Student: The site on this ASCH domain-containing protein from Photobacterium damselae mixes exposed aromatic and aliphatic side chains with charged ones. How does a binder cover the greasy parts while accommodating the charges? I have a 72-residue minibinder to start from.

Target: MIPLYNYIVAIKGHSSEQRIASTDIEKYVVNDDGILVERLTKTVKFEDGVVVQLEEEFEQVHYQEEGICPECWISYEVLFSPESINISPNKKHFINRCQESFWLKINKAQSA

Starting binder: PTKEELALYLEIKRDFFIVKGLIERMLNRHKKGEGRFPGLTQKQAVEFSAYLLREGIKIFENYESNWFKKHQ

Computed backbone of the complex, before any changes:
């Protein structure tokens, strides 16, 4: 059982036992009823064969009124894992960078 | 606890209350029909926001409980 946290830490560029083999990045700007929405999709292949997809989506205009942590829809999903590798959880969602950062800090503190 | 251990706990606690407040404000916006959550109805957005709030509280409370047990 390998925590999804370990793969997320590697994707964020922090020290991790999981090593990245390649990264594919796609960016879209979509006009959704007059609202510009940016979507970033990052598909990360690891040396152990695991594939994790990061998606980030946010509106350019609305977040300024919400203070220092504007809405940013962040998800990590395991798209593929070899049969010998069990990852838990399979998906993780955050509603802004602050929630993501909090989760990373608490997991780091608990793994030490 | 060491000075570094105490500092990290206080930092995590501060971050928790900041994130909790942000989720509470988002939940209130969705209850008013003013929020947007991709692919969700208003009711689903309210339920998901409430779930995130409960999850965050549970995660921090478990961390805090374990922290105090370690440093008793």
């Amino acid at each position: 059982m390998i925590p999804l946290y370990n793969y997320i830490v590697a994707i964020k560029g922090h020290s991790s036992e999981q090593r990245i083999a390649s990264t594919d990045i796609e960016k879209y700007v979509v006009n959704d009823d007059g609202i510009l929405v940016e979507r970033l999709t990052k598909t990360v292949k690891f040396e152990d064969g695991v594939v994790v997809q990061l998606e980030e989506e946010f509106e350019q205009v609305h977040y300024q009124e919400e203070g220092i942590c504007p809405e940013c829809w962040i998800s990590y999903e395991v798209l593929f894992s070899p049969e010998s590798i069990n990852i838990s959880p399979n998906k993780k969602h955050f509603i802004n960078r602050c929630q993501e950062s909090f989760w990373l800090k608490i997991n780091k503190a608990q793994s030490a | 606890p060491t000075k570094e251990e105490l500092a990290l706990y206080l930092e995590i606690k501060r971050d928790f209350f900041i994130v909790k407040g942000l989720i509470e404000r988002m939940l209130n916006r969705h209850k008013k029909g003013e929020g947007r959550f991709p692919g969700l109805t208003q009711k689903q957005a309210v339920e998901f926001s409430a779930y995130l709030l409960r999850e965050g509280i549970k995660i921090f409370e478990n961390y805090e409980s374990n922290w105090f047990k370690k440093h008793q």

Tutor: We can compare each design with the parent sequence, meaning the best one so far. The structures and every change in binding are computed predictions, unconfirmed by measurement.

Student: What does Glu11Tyr do in the binder's first helix?

Tutor: It brings a large predicted loss. Glu11 forms a salt bridge with target Lys105, which neutral tyrosine cannot replace. That may be the cause, but the variant has no reliable pose to inspect.

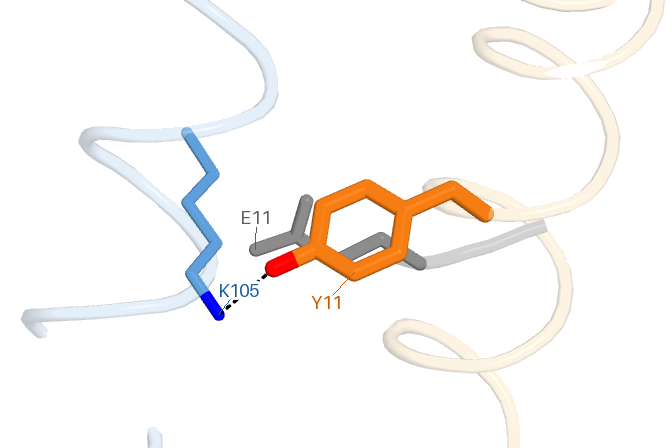
Glu11Tyr beside target Lys105, with the old side chain gray, the new one orange and target residues blue. In every panel, a dashed line is a polar contact in that particular model; only those that persist from model to model count as bonds in the text.

Student: And Ile12Met, next door?

Tutor: Predicted binding is about the same. Isoleucine touches target Lys105 and Ile106, and flexible methionine also reaches Phe102, to no evident benefit. Ile12 stays.

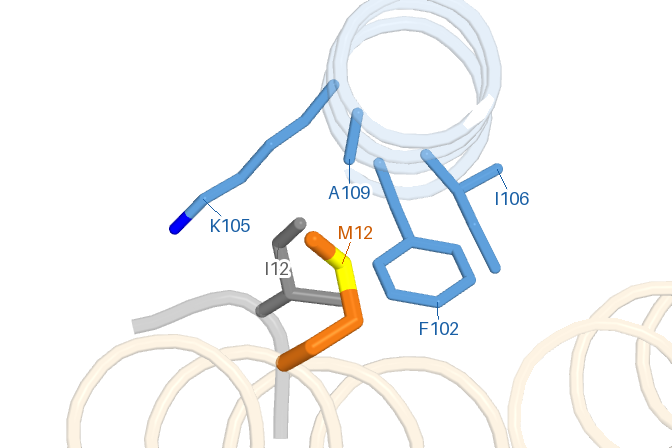
Ile12Met with target Phe102, Lys105 and Ile106.

Student: What about Glu11Lys?

Tutor: It is predicted to impair binding. The salt bridge gives way to a positive charge near target Lys105, suggesting repulsion, and binder Ile12 loses contact with that lysine too.

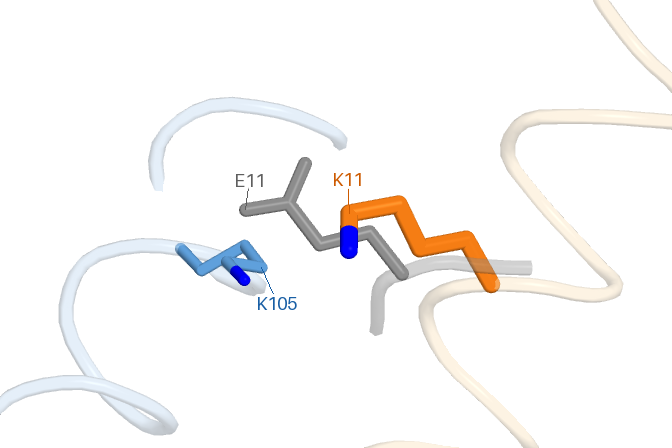
Glu11Lys beside target Lys105.

Student: Further along that helix, Leu22His?

Tutor: Little change is predicted. Leucine lies against target Cys69 and Cys98, histidine against Ile68 and Cys69. The position seems to tolerate a more polar side chain, but the parent sequence keeps leucine.

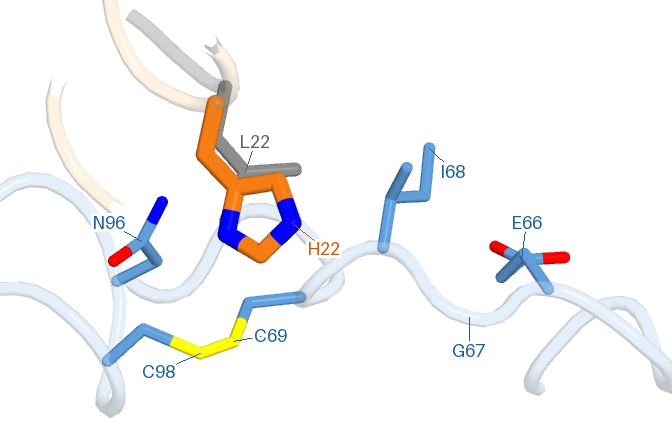
Leu22His with target Ile68, Cys69 and Cys98.

Student: How does Phe37Leu fare, in the binder's loop?

Tutor: It gives a predicted loss. Phenylalanine rests on target Trp73 and Ile95, while leucine makes no lasting contact, probably for lack of reach.

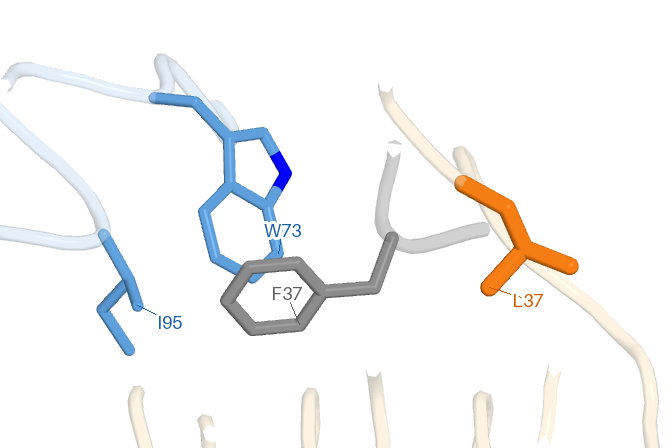
Phe37Leu with target Trp73 and Ile95.

Student: Suppose Arg36Glu in the loop comes with Ile59Trp in the second helix?

Tutor: Together they are predicted to impair binding greatly. Arg36 pairs with target Asp32 and Glu59, and binder Ile59 touches target Ile106. Charge repulsion or crowding could be responsible, but no dependable complex emerges, and neither substitution appears alone.

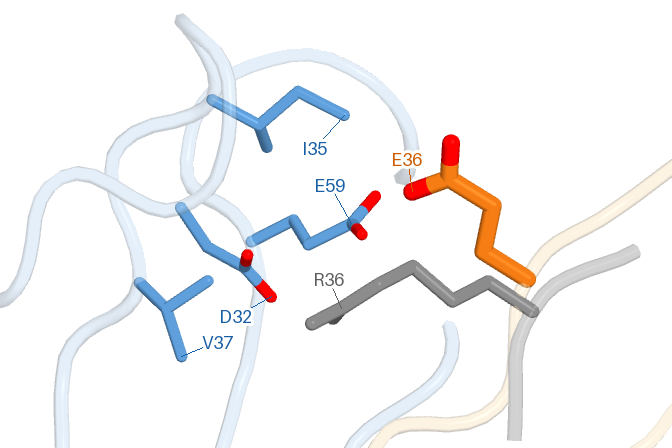
Arg36Glu laid onto the parent's pose, with target Asp32 and Glu59.

Student: Back in the first helix, Asp15Val?

Tutor: That is a predicted loss. Aspartate forms another salt bridge to target Lys105. Valine touches target Phe102 instead, which apparently does not make up for the charge pair.

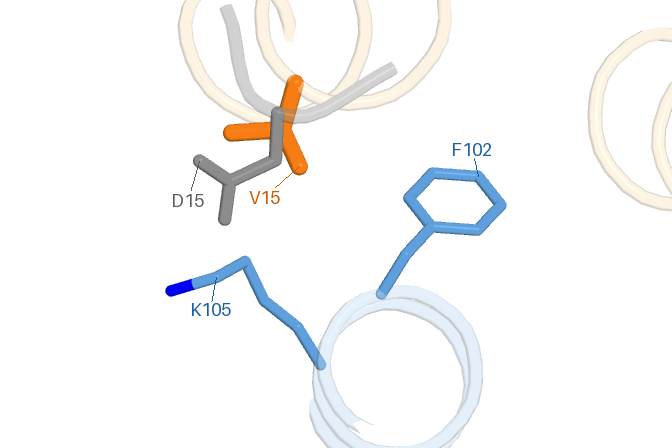
Asp15Val with target Phe102 and Lys105.

Student: What of Glu11Asn with Phe60Ala, one in each helix?

Tutor: The predicted loss is large, and the binder cannot be placed reliably. Asparagine lacks the charge that pairs with target Lys105. Binder Phe60 only grazes target Phe102 and Ile106, but might support the binder's own fold, so either substitution could matter.

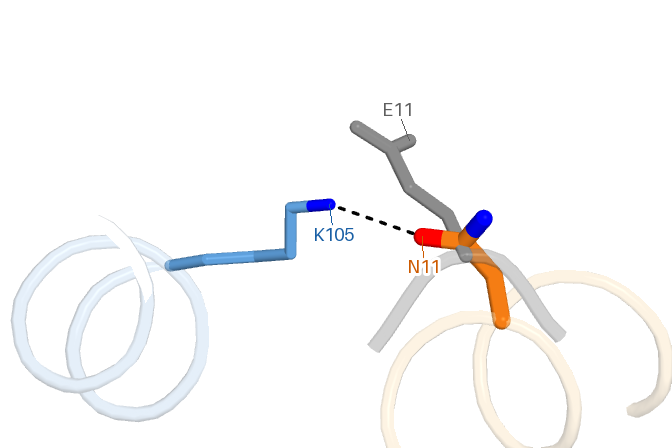
Glu11Asn beside target Lys105.

Student: And Asp15Arg?

Tutor: It is predicted to impair binding severely, leaving no trustworthy pose. A cation replaces an acidic partner of target Lys105, plausibly turning attraction into repulsion.

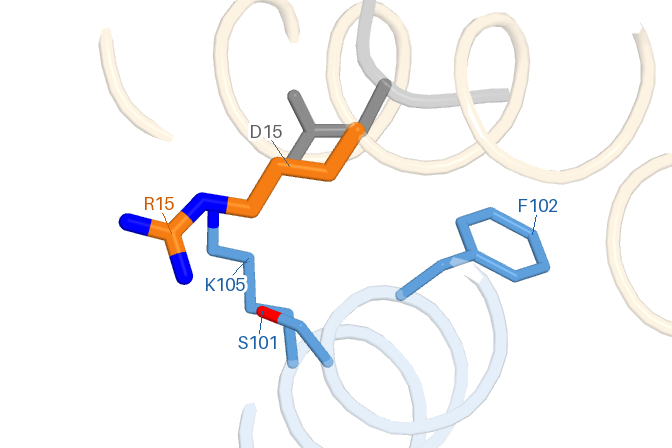
Asp15Arg laid onto the parent's pose, with target Phe102 and Lys105.

Student: What happens with Pro38Ile in the loop?

Tutor: Predicted binding holds roughly level. Proline sits against target Trp73, whereas isoleucine meets Val37 and Glu57, seemingly an even trade. The starting binder remains the parent sequence.

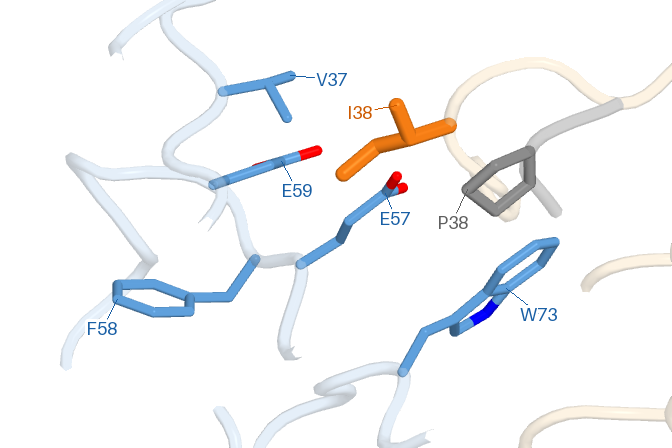
Pro38Ile with target Val37, Glu57 and Trp73.

Student: How about Met26Ile in the first helix?

Tutor: It gives a large predicted gain and enters the parent sequence. Both side chains touch target Glu71 and Ile95, so the partners alone don't explain it. Branched, less flexible isoleucine may fit more snugly. Elsewhere, binder Ile12 and Asp15 pick up target Phe102, and binder Phe48 meets target Trp73, though Ile12Met shows similar contacts without a gain.

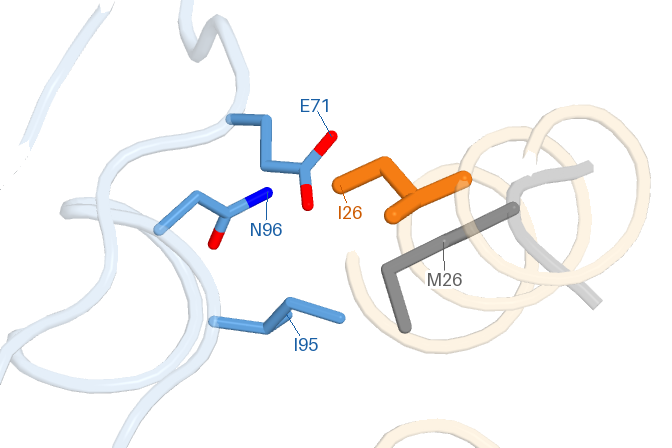
Met26Ile with target Glu71, Ile95 and Asn96.

Student: On that parent, what does Asp15Glu do?

Tutor: It is about neutral for predicted binding. Longer glutamate keeps the contact with target Phe102 and the bridge to Lys105, and also lies along that lysine. Charge seems to matter more than length, and Asp15 stays.

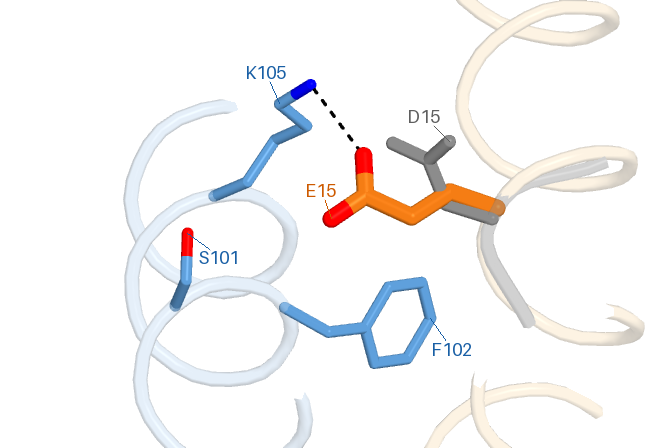
Asp15Glu with target Ser101, Phe102 and Lys105.

Student: And Phe37Lys in the loop?

Tutor: It is predicted to improve binding and is carried forward. Phenylalanine in this parent touches target Trp73. Lysine preserves that contact and adds a salt bridge to target Glu57. Unlike leucine, it seems long enough to lie against the ring, while also offering a complementary charge.

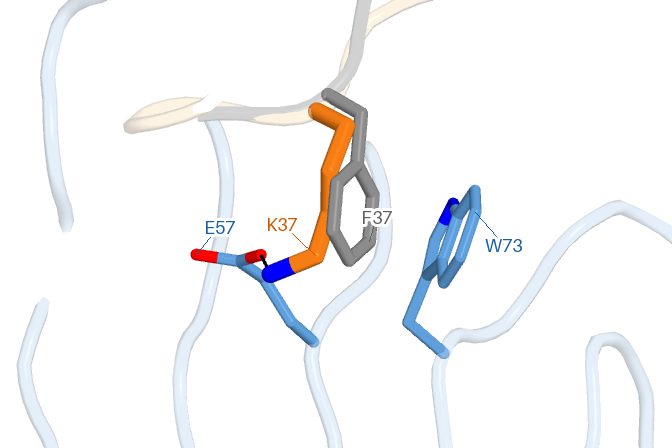
Phe37Lys with target Glu57 and Trp73.

Student: What about Ser49Ile in the second helix?

Tutor: A large loss is predicted. Serine only brushes target Trp73 and Ile95. Bulkier isoleucine may not fit in this parent, but without a credible pose that is a guess.

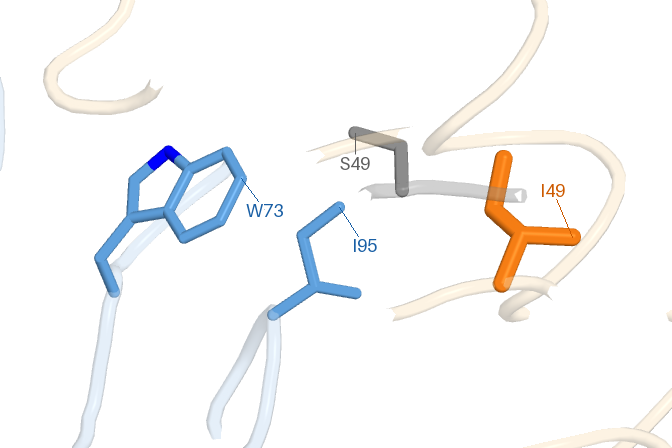
Ser49Ile laid onto the parent's pose, with target Trp73 and Ile95.

Student: And Ser49Asp?

Tutor: It is predicted to impair binding, so serine stays. Aspartate reaches target Ile95, probably at the cost of stripping water from a charge beside a nonpolar surface. Binder Glu34 also comes near the like-charged target Glu65.

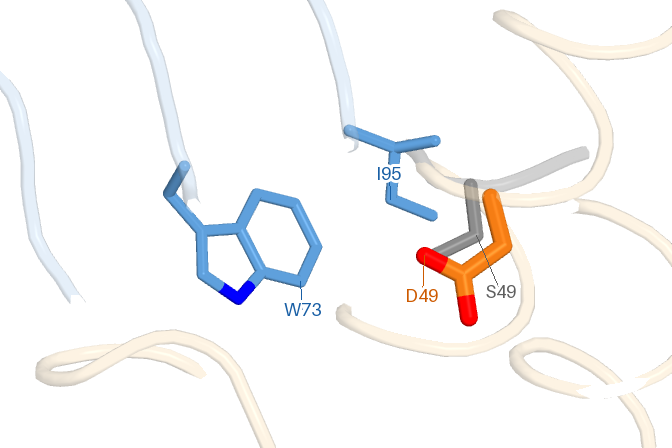
Ser49Asp with target Trp73 and Ile95.

Student: How does Asp15Glu fare now that the binder has Lys37?

Tutor: Again predicted binding hardly moves. Either acid touches target Phe102 and pairs with Lys105, and glutamate's extra packing on the lysine brings no clear advantage. Aspartate is retained.

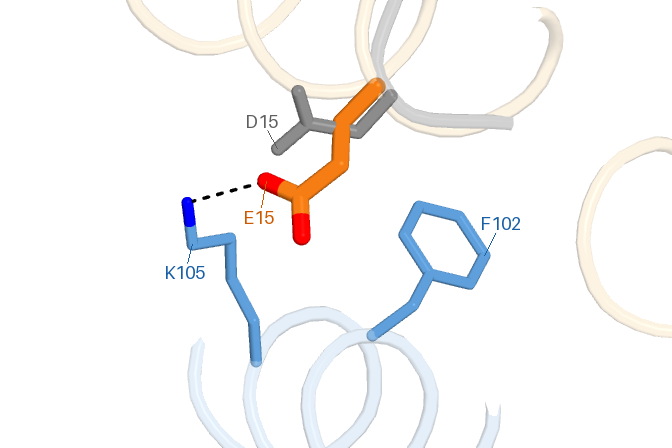
Asp15Glu with target Phe102 and Lys105.

Student: What if Phe16Trp in the first helix accompanies Ser49Ile?

Tutor: The pair yields a predicted gain, and both are kept. Trp16 rests on target Phe102, as phenylalanine does. Ile49 now packs against target Trp73 and Ile95, which serine scarcely reaches, and binder Leu40 and Ala45 also meet that tryptophan.

Ser49Ile alone is a large predicted loss on the same parent, so context matters. Perhaps the larger ring shifts how the helices sit, though the contacts don't establish that. With no design carrying Phe16Trp alone, the gain belongs to the pair.

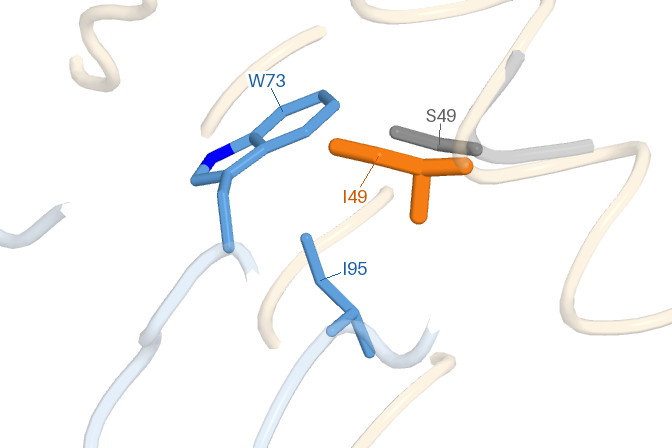
Ser49Ile with target Trp73 and Ile95.

Student: Which design is best overall?

Tutor: This one, with Phe16Trp, Met26Ile, Phe37Lys and Ser49Ile. It shows a large predicted gain over the start, and its interface is modelled with confidence.

Final binder: PTKEELALYLEIKRDWFIVKGLIERILNRHKKGEGRKPGLTQKQAVEFIAYLLREGIKIFENYESNWFKKHQ

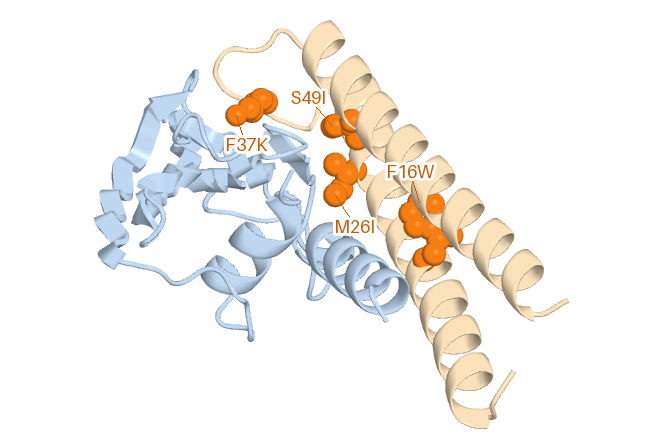
The final complex, with the target pale blue, the binder pale orange and side chains that differ from the start as orange spheres.

Student: So what does this target want from a binder?

Tutor: The predictions favor nonpolar packing flanked by complementary charges. On the first helix, that means acids at 11 and 15 facing target Lys105, hydrophobic side chains at 12, 16 and 19 around target Phe102, and isoleucine at 26 against target Ile95. In the loop, lysine at 37 serves both Trp73 and Glu57 of the target. Isoleucine at 49 covers target Trp73 and Ile95, but is favored only alongside binder Trp16.

The modelled interface also pairs binder Arg29 with target Glu66 and Glu71, and binder Glu55 with target Lys92, although no design tests those positions. Binder positions 12, 22 and 38 tolerate the alternatives tried. The predictions argue against removing or reversing the negative charge at 11 or 15, shortening 37 to leucine, and placing aspartate at 49.